# Side-chain swaps in a minibinder against ribosomal RNA large subunit methyltransferase E

The target was ribosomal RNA large subunit methyltransferase E from Gammaproteobacteria.

Target sequence: MSKNVSYSKGEKYNSLSKKDGFRSRAAYKLIQIQKQNKIIKAGDKVLDIGSSPGGWSQVASNILGDSGSIIAIDILPMKEIKNVNFFQIDLKDVHRINLNKVSIVLSDIAPNISGVSIIDSENMKSLLEIEISIVDKFLKIGGKYLCKCFEGDSMIFLKNELKNRFRKIKRIKPDASRSTSKECYILGIDKI

Starting minibinder sequence: QSPEEELQEILSYLNPEQREEFLAFIREEGESAEGFLSFRTEEWSPDDDDPNSPFRDRRYEFRQ

Modelled complex:
């Protein structure tokens, strides 16, 4: 019941039994965002929230190699990834991990969709509030925050919460030819 | 930086199997590597909805 975290749906090349390839198609999205925005750089300390099955953690690990560090958190299990320190824990309990401050917080989490618009909006807002508290506590000054969002009330809420926390905010949208989904990503730059 | 140079930068941090999967994904999308790497972002500013904001022109910079 306390599972308010889910990973991207529709990944048919899921984490099961994959060799050394990507564990989810979400990896391609982070590659695109990274190319455009150069979020992850050598020396970065990354906190990957909602990391399972590991697509974003794989991309971050590949970019950083040995030059930085990655902490990954999910309520779901995640197969080991080189240079990634994974904790299977509810996001609400992140304070139980003895974390040093990080330079980047990544989140590709969405709540489970109930199909009732008001409930789904409230669930997303509740998740974002927890994530913002993690950003407040663990993201260092000057750091970056990338999170999944959906166009609508929750995105407006997120914009309003982040405008006083970051010097710059970007909305990153899927290619227009494929965007029947309201999914987007919000990037906060230069934490105040 | 050319589209080919940007693609090589991406490939440089992928292992061989990931490279194969990534290149296949680009071909499945029906786009060249050049097309895939040309997507755009939209910048938000604190004054995004303010018609008098000095930041309105920055949104148009994204669209090119």
């Amino acid at each position: 019941m306390s599972k308010n975290v889910s990973y991207s749906k529709g990944e048919k090349y899921n984490s099961l039994s994959k060799k050394d390839g990507f564990r989810s198609r979400a990896a391609y999205k982070l590659i695109q965002i990274q190319k455009q925005n150069k979020i992850i750089k050598a020396g970065d300390k990354v906190l990957d929230i909602g990391s399972s099955p590991g697509g974003w953690s794989q991309v971050a690990s590949n970019i950083l190699g040995d030059s930085g560090s990655i902490i990954a958190i999910d309520i779901l299990p995640m197969k080991e990834i080189k240079n990634v320190n994974f904790f299977q824990i509810d996001l609400k309990d992140v304070h139980r991990i003895n974390l040093n401050k990080v330079s980047i917080v990544l989140s590709d989490i969405a709540p489970n969709i109930s199909g009732v618009s008001i409930i789904d909006s409230e669930n997303m807002k509740s998740l974002l509030e927890i994530e913002i508290s993690i950003v407040d506590k663990f993201l260092k000054i000057g750091g970056k925050y990338l999170c999944k969002c959906f166009e609508g009330d929750s995105m407006i809420f997120l914009k309003n919460e982040l405008k006083n926390r970051f010097r710059k905010i970007k909305r990153i949208k899927p290619d227009a030819s494929r965007s029947t989904s309201k999914e987007c990503y919000i990037l906060g730059i230069d934490k105040i | 930086q050319s589209p080919e140079e940007e693609l090589q930068e991406i490939l440089s941090y992928l292992n061989p199997e990931q490279r194969e999967e990534f290149l296949a994904f680009i071909r499945e999308e029906g786009e060249s590597a050049e097309g895939f790497l040309s997507f755009r972002t939209e910048e938000w500013s604190p004054d995004d909805d303010d018609p008098n904001s000095p930041f309105r022109d920055r949104r148009y910079e994204f669209r090119q």

All structures and binding outcomes described here were computed rather than measured.

## The binder's second helix and the loop before its strand

Step 1, the binder loop swap S38N, was predicted to leave binding about the same. Neither the serine nor the asparagine version could be placed reliably on the target, so there were no contacts to compare. The starting design remained the current lead.

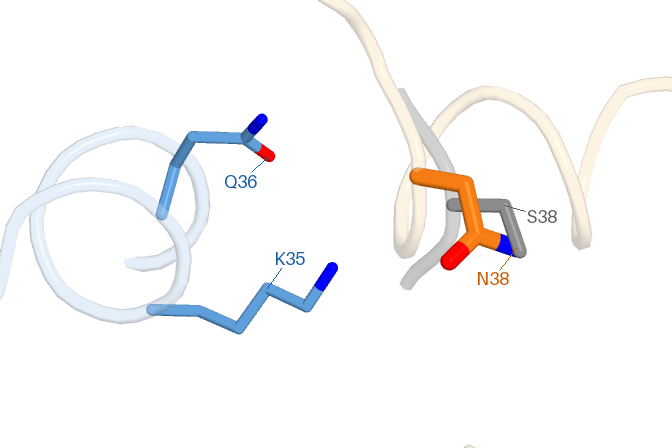
S38N with target K35 and Q36, showing the old side chain in gray, the new one in orange and target residues in blue. Dashes in these pictures mark polar contacts in a single prediction; the text goes by what most predictions agree on, which may be fewer bonds.

In step 2, E21I in the binder's second helix was predicted to diminish binding. An acid gave way to a branched hydrocarbon, but the placement was uncertain both before and after, so contacts could not explain the decline. The swap was dropped.

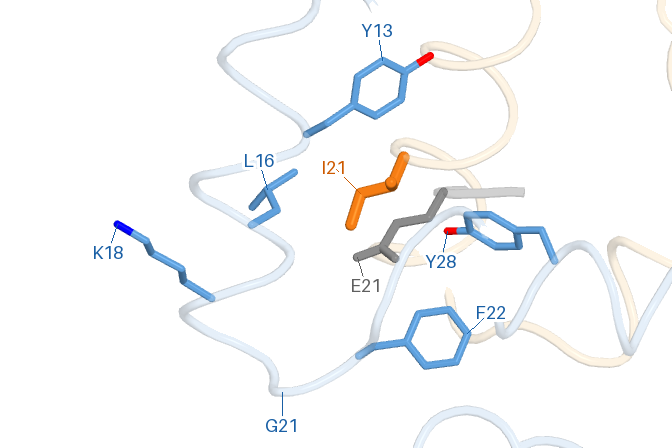
E21I with target Y13, L16, K18, G21, F22 and Y28.

Step 3 made F25Y, one turn along the same helix, and was predicted to boost binding. The binder now took up a defined position, with its Y25 against target R25 and Y28. Tyrosine adds a hydroxyl to the ring, which may have suited this partly charged, partly aromatic patch, although packing alone did not explain an advantage over phenylalanine. This design became the current lead.

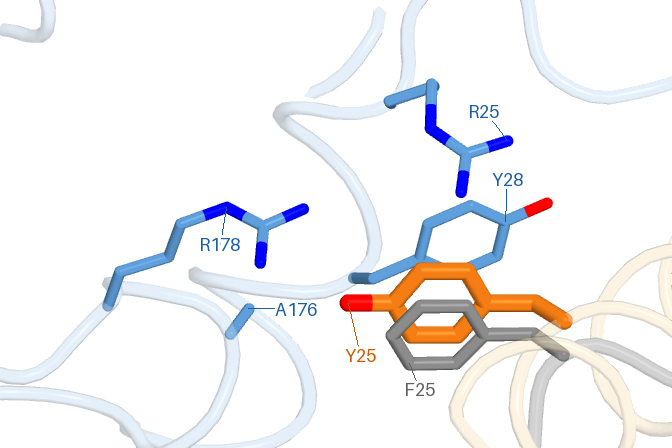
F25Y with target R25, Y28, A176 and R178.

## Contacts along the binder's strand and helices

T41V, in the binder's strand, was predicted to diminish binding in step 4. Binder T41 had rested against target I172, whereas the valine variant had no dependable placement. Valine is about the size of threonine and would ordinarily suit an isoleucine neighbor, so the old contact offered no clear explanation. The current lead kept T41.

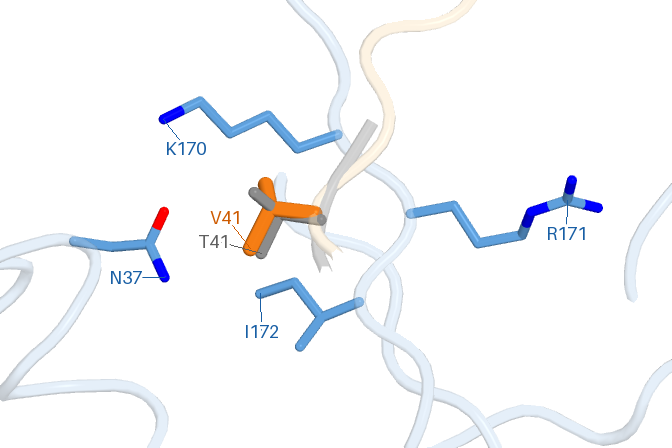
T41V with target N37, K170, R171 and I172.

Step 5 paired Q18Y in the second helix with Y60W in a loop, a combination predicted to diminish binding. Binder Q18 had hydrogen-bonded to target N62 and the backbone of target D20 while lying against target G21 and F22. Binder Y60 had leaned on target M155 and R171.

With both side chains enlarged, the model no longer settled on a position for the binder. Losing the glutamine's hydrogen bonds was a plausible cause, but so was a poor fit of tryptophan. Neither swap was kept.

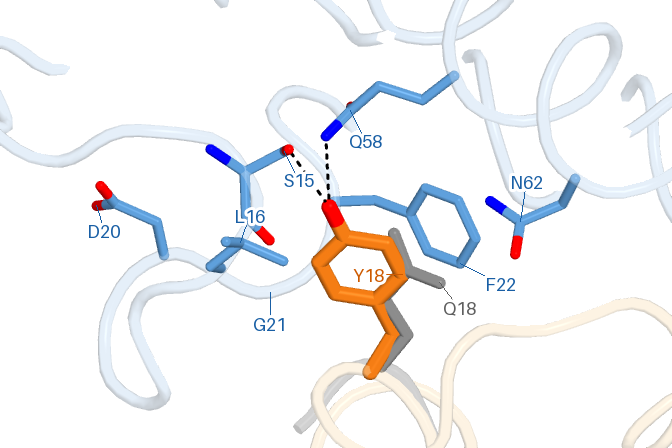
Q18Y with target S15, L16, D20, G21, F22, Q58 and N62.

At step 6, E9R in the first helix was predicted to diminish binding. Binder E9 had formed a salt bridge with target K38, and the arginine variant could not be positioned with confidence. Reversing the charge probably turned attraction to that lysine into repulsion. The glutamate stayed.

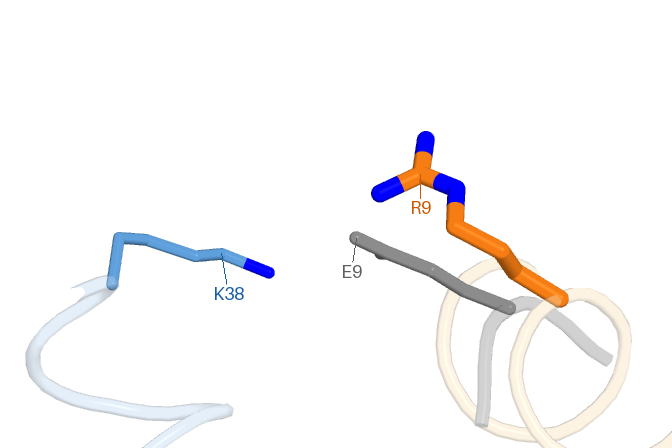
E9R with target K38, the variant laid onto the earlier design's pose.

Step 7 shortened a strand residue with E42D, and predicted binding was essentially unchanged. Binder E42 had shared a backbone-to-backbone hydrogen bond with target R171, while D42 only grazed target R171 and I172.

The binder shifted, gaining a salt bridge from its E43 to target K170 but bringing its E17 near the similarly charged target D20. It also lost the salt bridge from its E29 to target R25, the hydrogen bond from its L37 backbone to target K35, and the packing of its W44 against target M155. Gains and losses may have offset each other, and the current lead stood.

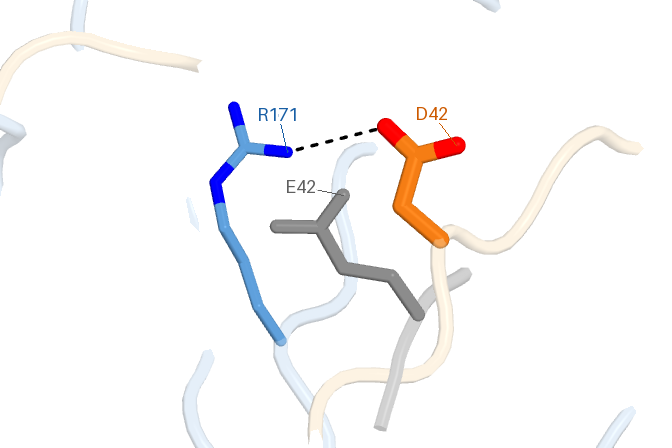
E42D with target R171.

## The surfaces around target Y28 and R171

Step 8 combined F22L in the second helix with F55W in a loop, and together they were predicted to boost binding. Binder F22 had touched target Y28 and I31, and the smaller L22 kept only the tyrosine contact. Binder F55 had lacked a consistent partner, but W55 lay against target K159, I169, K170, R171 and I186.

The binder moved, bringing its W44 against target K163, while its E29, L37 and E43 lost their respective links to target R25, K35 and K170. Tryptophan's broad ring plausibly suited a surface made of isoleucines and the long carbon stems of basic side chains, but this step could not divide the credit. Both swaps entered the current lead.

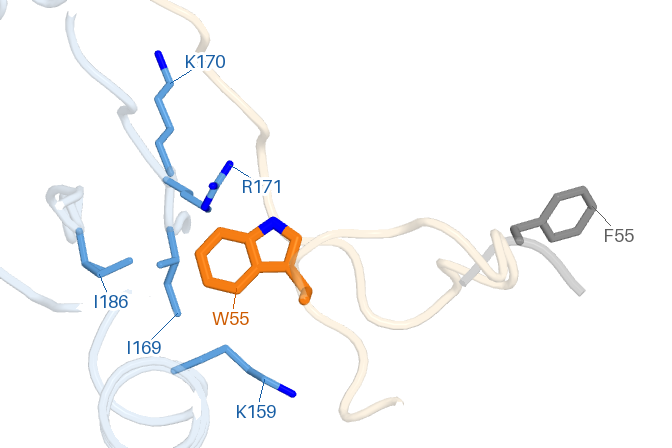
F55W with target K159, I169, K170, R171 and I186, the old binder laid onto the new pose.

In step 9, E42D was tried on this new background and was predicted to boost binding. Glutamate and aspartate each made a backbone-to-backbone hydrogen bond and a salt bridge with target R171. The visible difference lay elsewhere, as binder R59 came to rest on target D153. The shorter acid may have held the same partner in a geometry that better suited the surrounding residues. It was carried forward, showing that a swap's value can depend on the rest of the design.

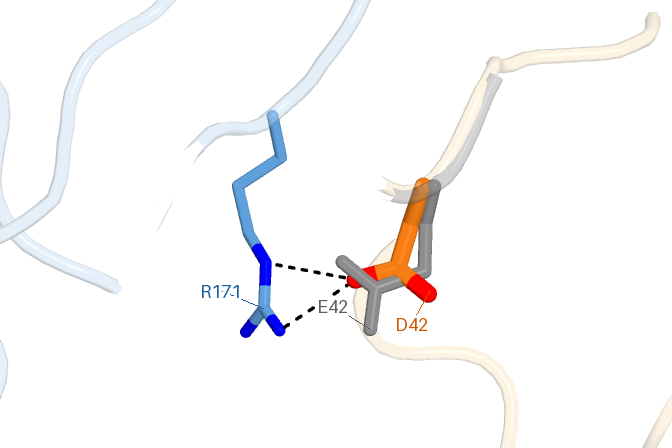
E42D beside target R171.

Step 10 returned to the loop swap S38N, which was now predicted to boost binding. Binder S38 had hydrogen-bonded to target D175, yet N38 had no lasting target contact. Elsewhere, binder Y25 gained a hydrogen bond to target K29, binder E29 regained its salt bridge with target R25, and binder L37 settled against target K35. The benefit therefore seemed indirect, perhaps arising from a change in loop shape. N38 joined the current lead.

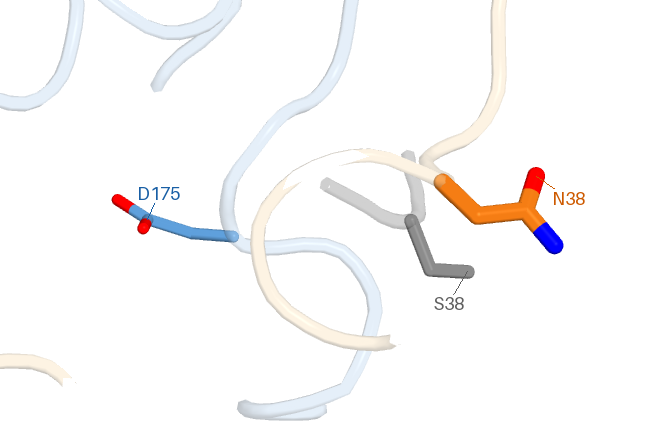
S38N with target D175.

## The target's loop around G21 and the paired strands

With E21S in the second helix, step 11 left predicted binding about level. Binder E21 had lain against target G21 and hydrogen-bonded to the backbone of target F22. Serine instead touched target D20, hydrogen-bonded to the backbone of target G21 and used its own backbone to bond with target Y28.

Meanwhile, hydrogen bonds from the binder's Y13 backbone to target N62 and from binder N15 to the target's D20 backbone disappeared. This looked like an even trade of polar contacts, and the current lead was unchanged.

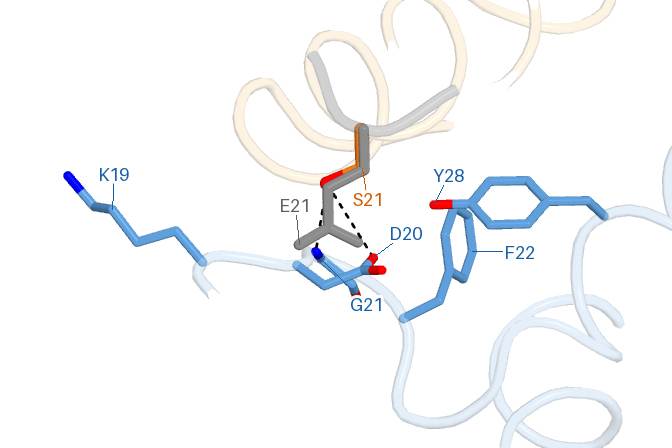
E21S with target K19, D20, G21, F22 and Y28.

Step 12 grouped E17G and E21S in the second helix with W44A just past the strand, and the set was predicted to diminish binding. Binder E17 had only brushed target D20 and G21, and glycine brushed just the latter. Binder S21 made its backbone bond to target Y28 in place of the glutamate's contacts. Binder A44 preserved the packing and backbone pairing with target I169 but lacked tryptophan's reach to target K159 and K163.

Binder D48 gained a salt bridge with target K159, while binder Y13, N15 and Y25 lost their hydrogen bonds to the target. Since E21S alone had been neutral, the likelier causes were the missing tryptophan ring, a helix loosened by glycine, or both. The set was discarded.

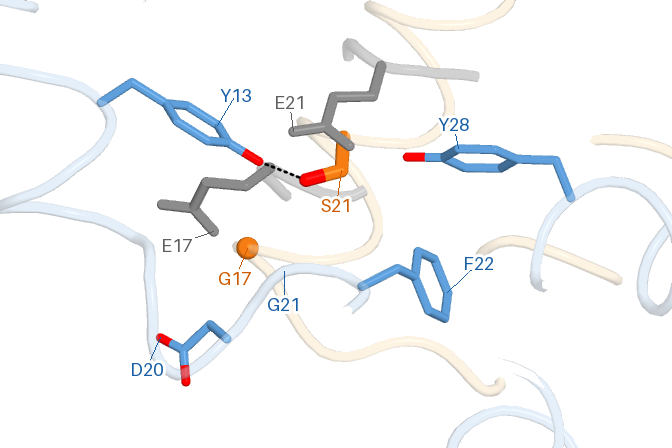
E21S and E17G with target Y13, D20, G21, F22 and Y28.

Step 13 grouped E21S with F39V in the loop and T41V in the strand, and this set was predicted to boost binding. Binder S21 again bonded to the backbone of target G21 and, through its own backbone, to target Y28. Binder V39 retained phenylalanine's packing against target Q32, Q36 and P174, but gave up the contact with target I172 and a backbone hydrogen bond to target Q36. Where binder T41 had hydrogen-bonded to target Q36 and touched target K170, V41 nestled against both and against target I172.

Binder E43 also reached target K170, although binder Y13, N15 and Y25 lost their hydrogen bonds to the target. The smaller residue at position 39 may have made room for V41 beside target I172, which would fit the poor result of T41V alone in step 4. Other positions had changed since then, however, and no single swap could be credited. All three passed into the current lead.

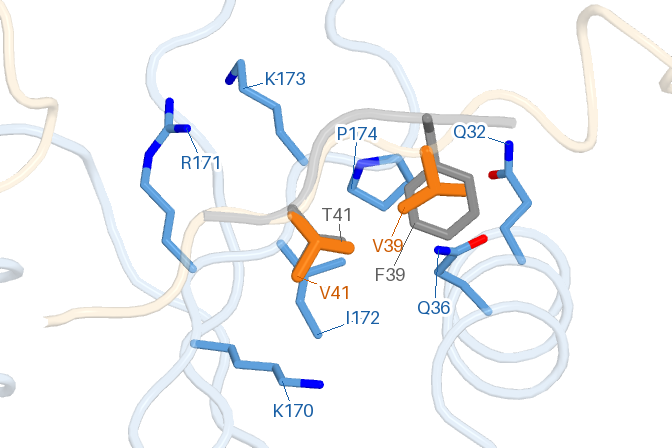
F39V and T41V with target Q32, Q36, K170, R171, I172, K173 and P174.

The strand swap E43M, in step 14, was predicted to diminish binding sharply. Binder E43 had lain against target K170, and methionine touched both target K168 and K170. Binder P54 lost contact with target R171 and binder W55 with target K170, while binder D57 moved away from the like charge of target D153. An acid probably complemented this lysine-rich stretch even without a salt bridge, in a way that extra nonpolar contact could not replace. E43 was retained.

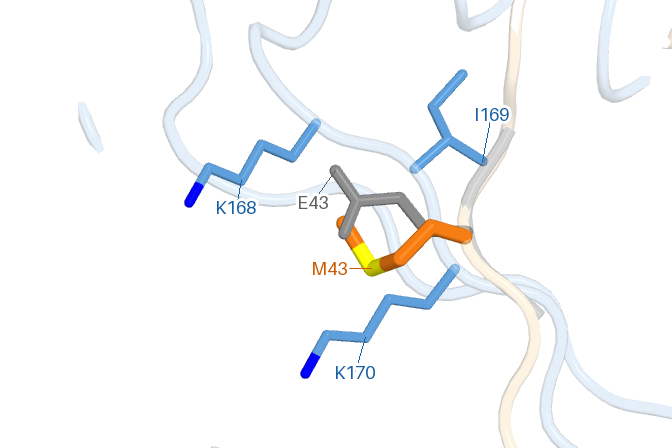
E43M with target K168, I169 and K170.

Next door, D42Y in step 15 was predicted to diminish binding by a wide margin. Binder D42 had held target R171 through both backbone pairing and a salt bridge, and with tyrosine there was no trustworthy arrangement of the complex. The bulky, uncharged ring removed the charge pairing that either acid could supply and may also have disturbed the strand. The current lead kept D42.

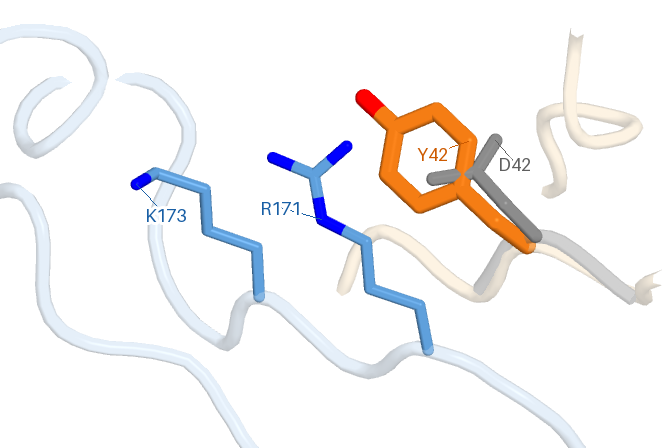
D42Y with target R171 and K173.

## Along the target's helix from R25 to Q36

Step 16 brought together Y25F in the second helix, E31L in a loop and V41T in the strand, with little net change in predicted binding. Binder F25 covered target R25 and Y28 as tyrosine had. Binder L31 found no regular partner to replace the glutamate's salt bridge with target R178. Binder T41 kept valine's contact with target K170 but not those with target Q36 and I172.

The tyrosine hydroxyl, that salt bridge and the valine thus appeared dispensable in this background, though opposing effects could have been hidden within the group. The swaps were not adopted.

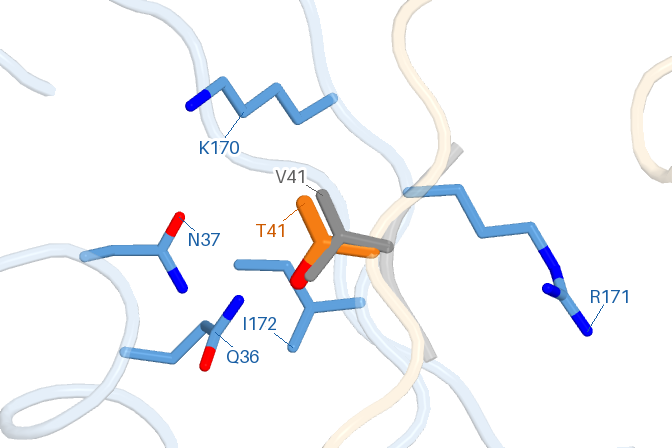
V41T with target Q36, N37, K170, R171 and I172.

In step 17, L22F restored the original residue in the second helix and was predicted to diminish binding greatly. Binder L22 had touched target Y28, and phenylalanine reached target I31 as well. Target K35 gained a salt bridge with binder E6, plus packing and a backbone hydrogen bond from binder L37, but lost its salt bridge with binder E9. Binder V41 parted from target Q36, and binder R59 lost its salt bridge with target D153.

The larger ring may have wedged against the target helix and unsettled the fit farther away. As a lone swap, this indicated that leucine mattered in its own right in this background, and L22 stayed.

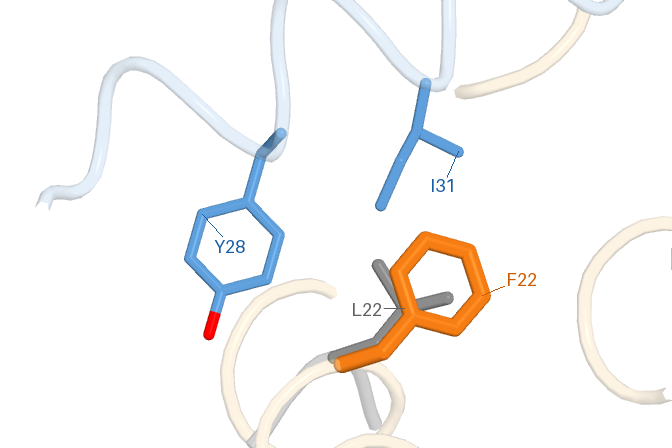
L22F with target Y28 and I31.

## The interface as a whole

The best design overall was the one from step 13, carrying E21S, F22L, F25Y, S38N, F39V, T41V, E42D and F55W. Together, these swaps were predicted to boost binding greatly over the start, and the interface was modelled with confidence.

Final minibinder sequence: QSPEEELQEILSYLNPEQRESLLAYIREEGESAEGFLNVRVDEWSPDDDDPNSPWRDRRYEFRQ

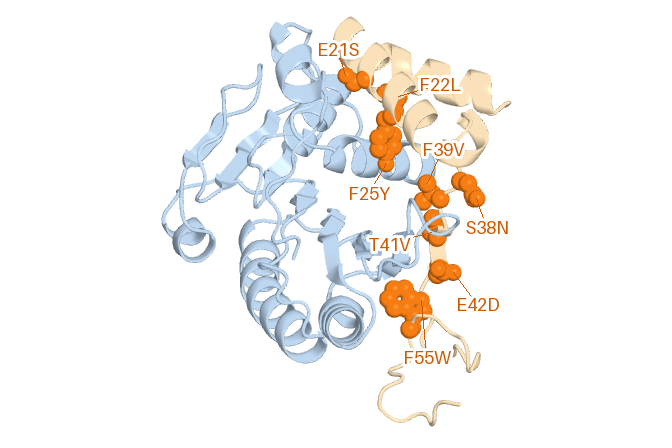
The whole final complex, with the target in pale blue, the binder in pale orange and the side chains that differ from the start as orange spheres.

The predictions favored a binder whose backbone at R40, D42 and W44 paired with target K173, R171 and I169. Acids suited this basic stretch, with aspartate at binder position 42 and glutamate at 43. Tryptophans at binder positions 44 and 55 covered the patch around target K159 and I169, and valines at 39 and 41 fitted beside target Q36. Support for those four residues came from grouped swaps, and threonine also appeared workable at 41.

Against the target helix, the predictions favored leucine at binder position 22, an aromatic ring at 25 and an acid at 9 near target K35 and K38. Binder position 21 accepted serine or glutamate, glutamine at 18 supplied a hydrogen bond to target N62, and asparagine at 38 seemed to help indirectly.

They disfavored replacing the strand's acids with large uncharged residues, reversing the charge at binder position 9, and placing isoleucine at 21 or phenylalanine at 22. Grouped swaps also argued for caution about enlarging binder positions 18 and 60 or trimming 17 and 44. Overall, matching charge and size appeared to matter more to predicted binding than simply touching more of the target.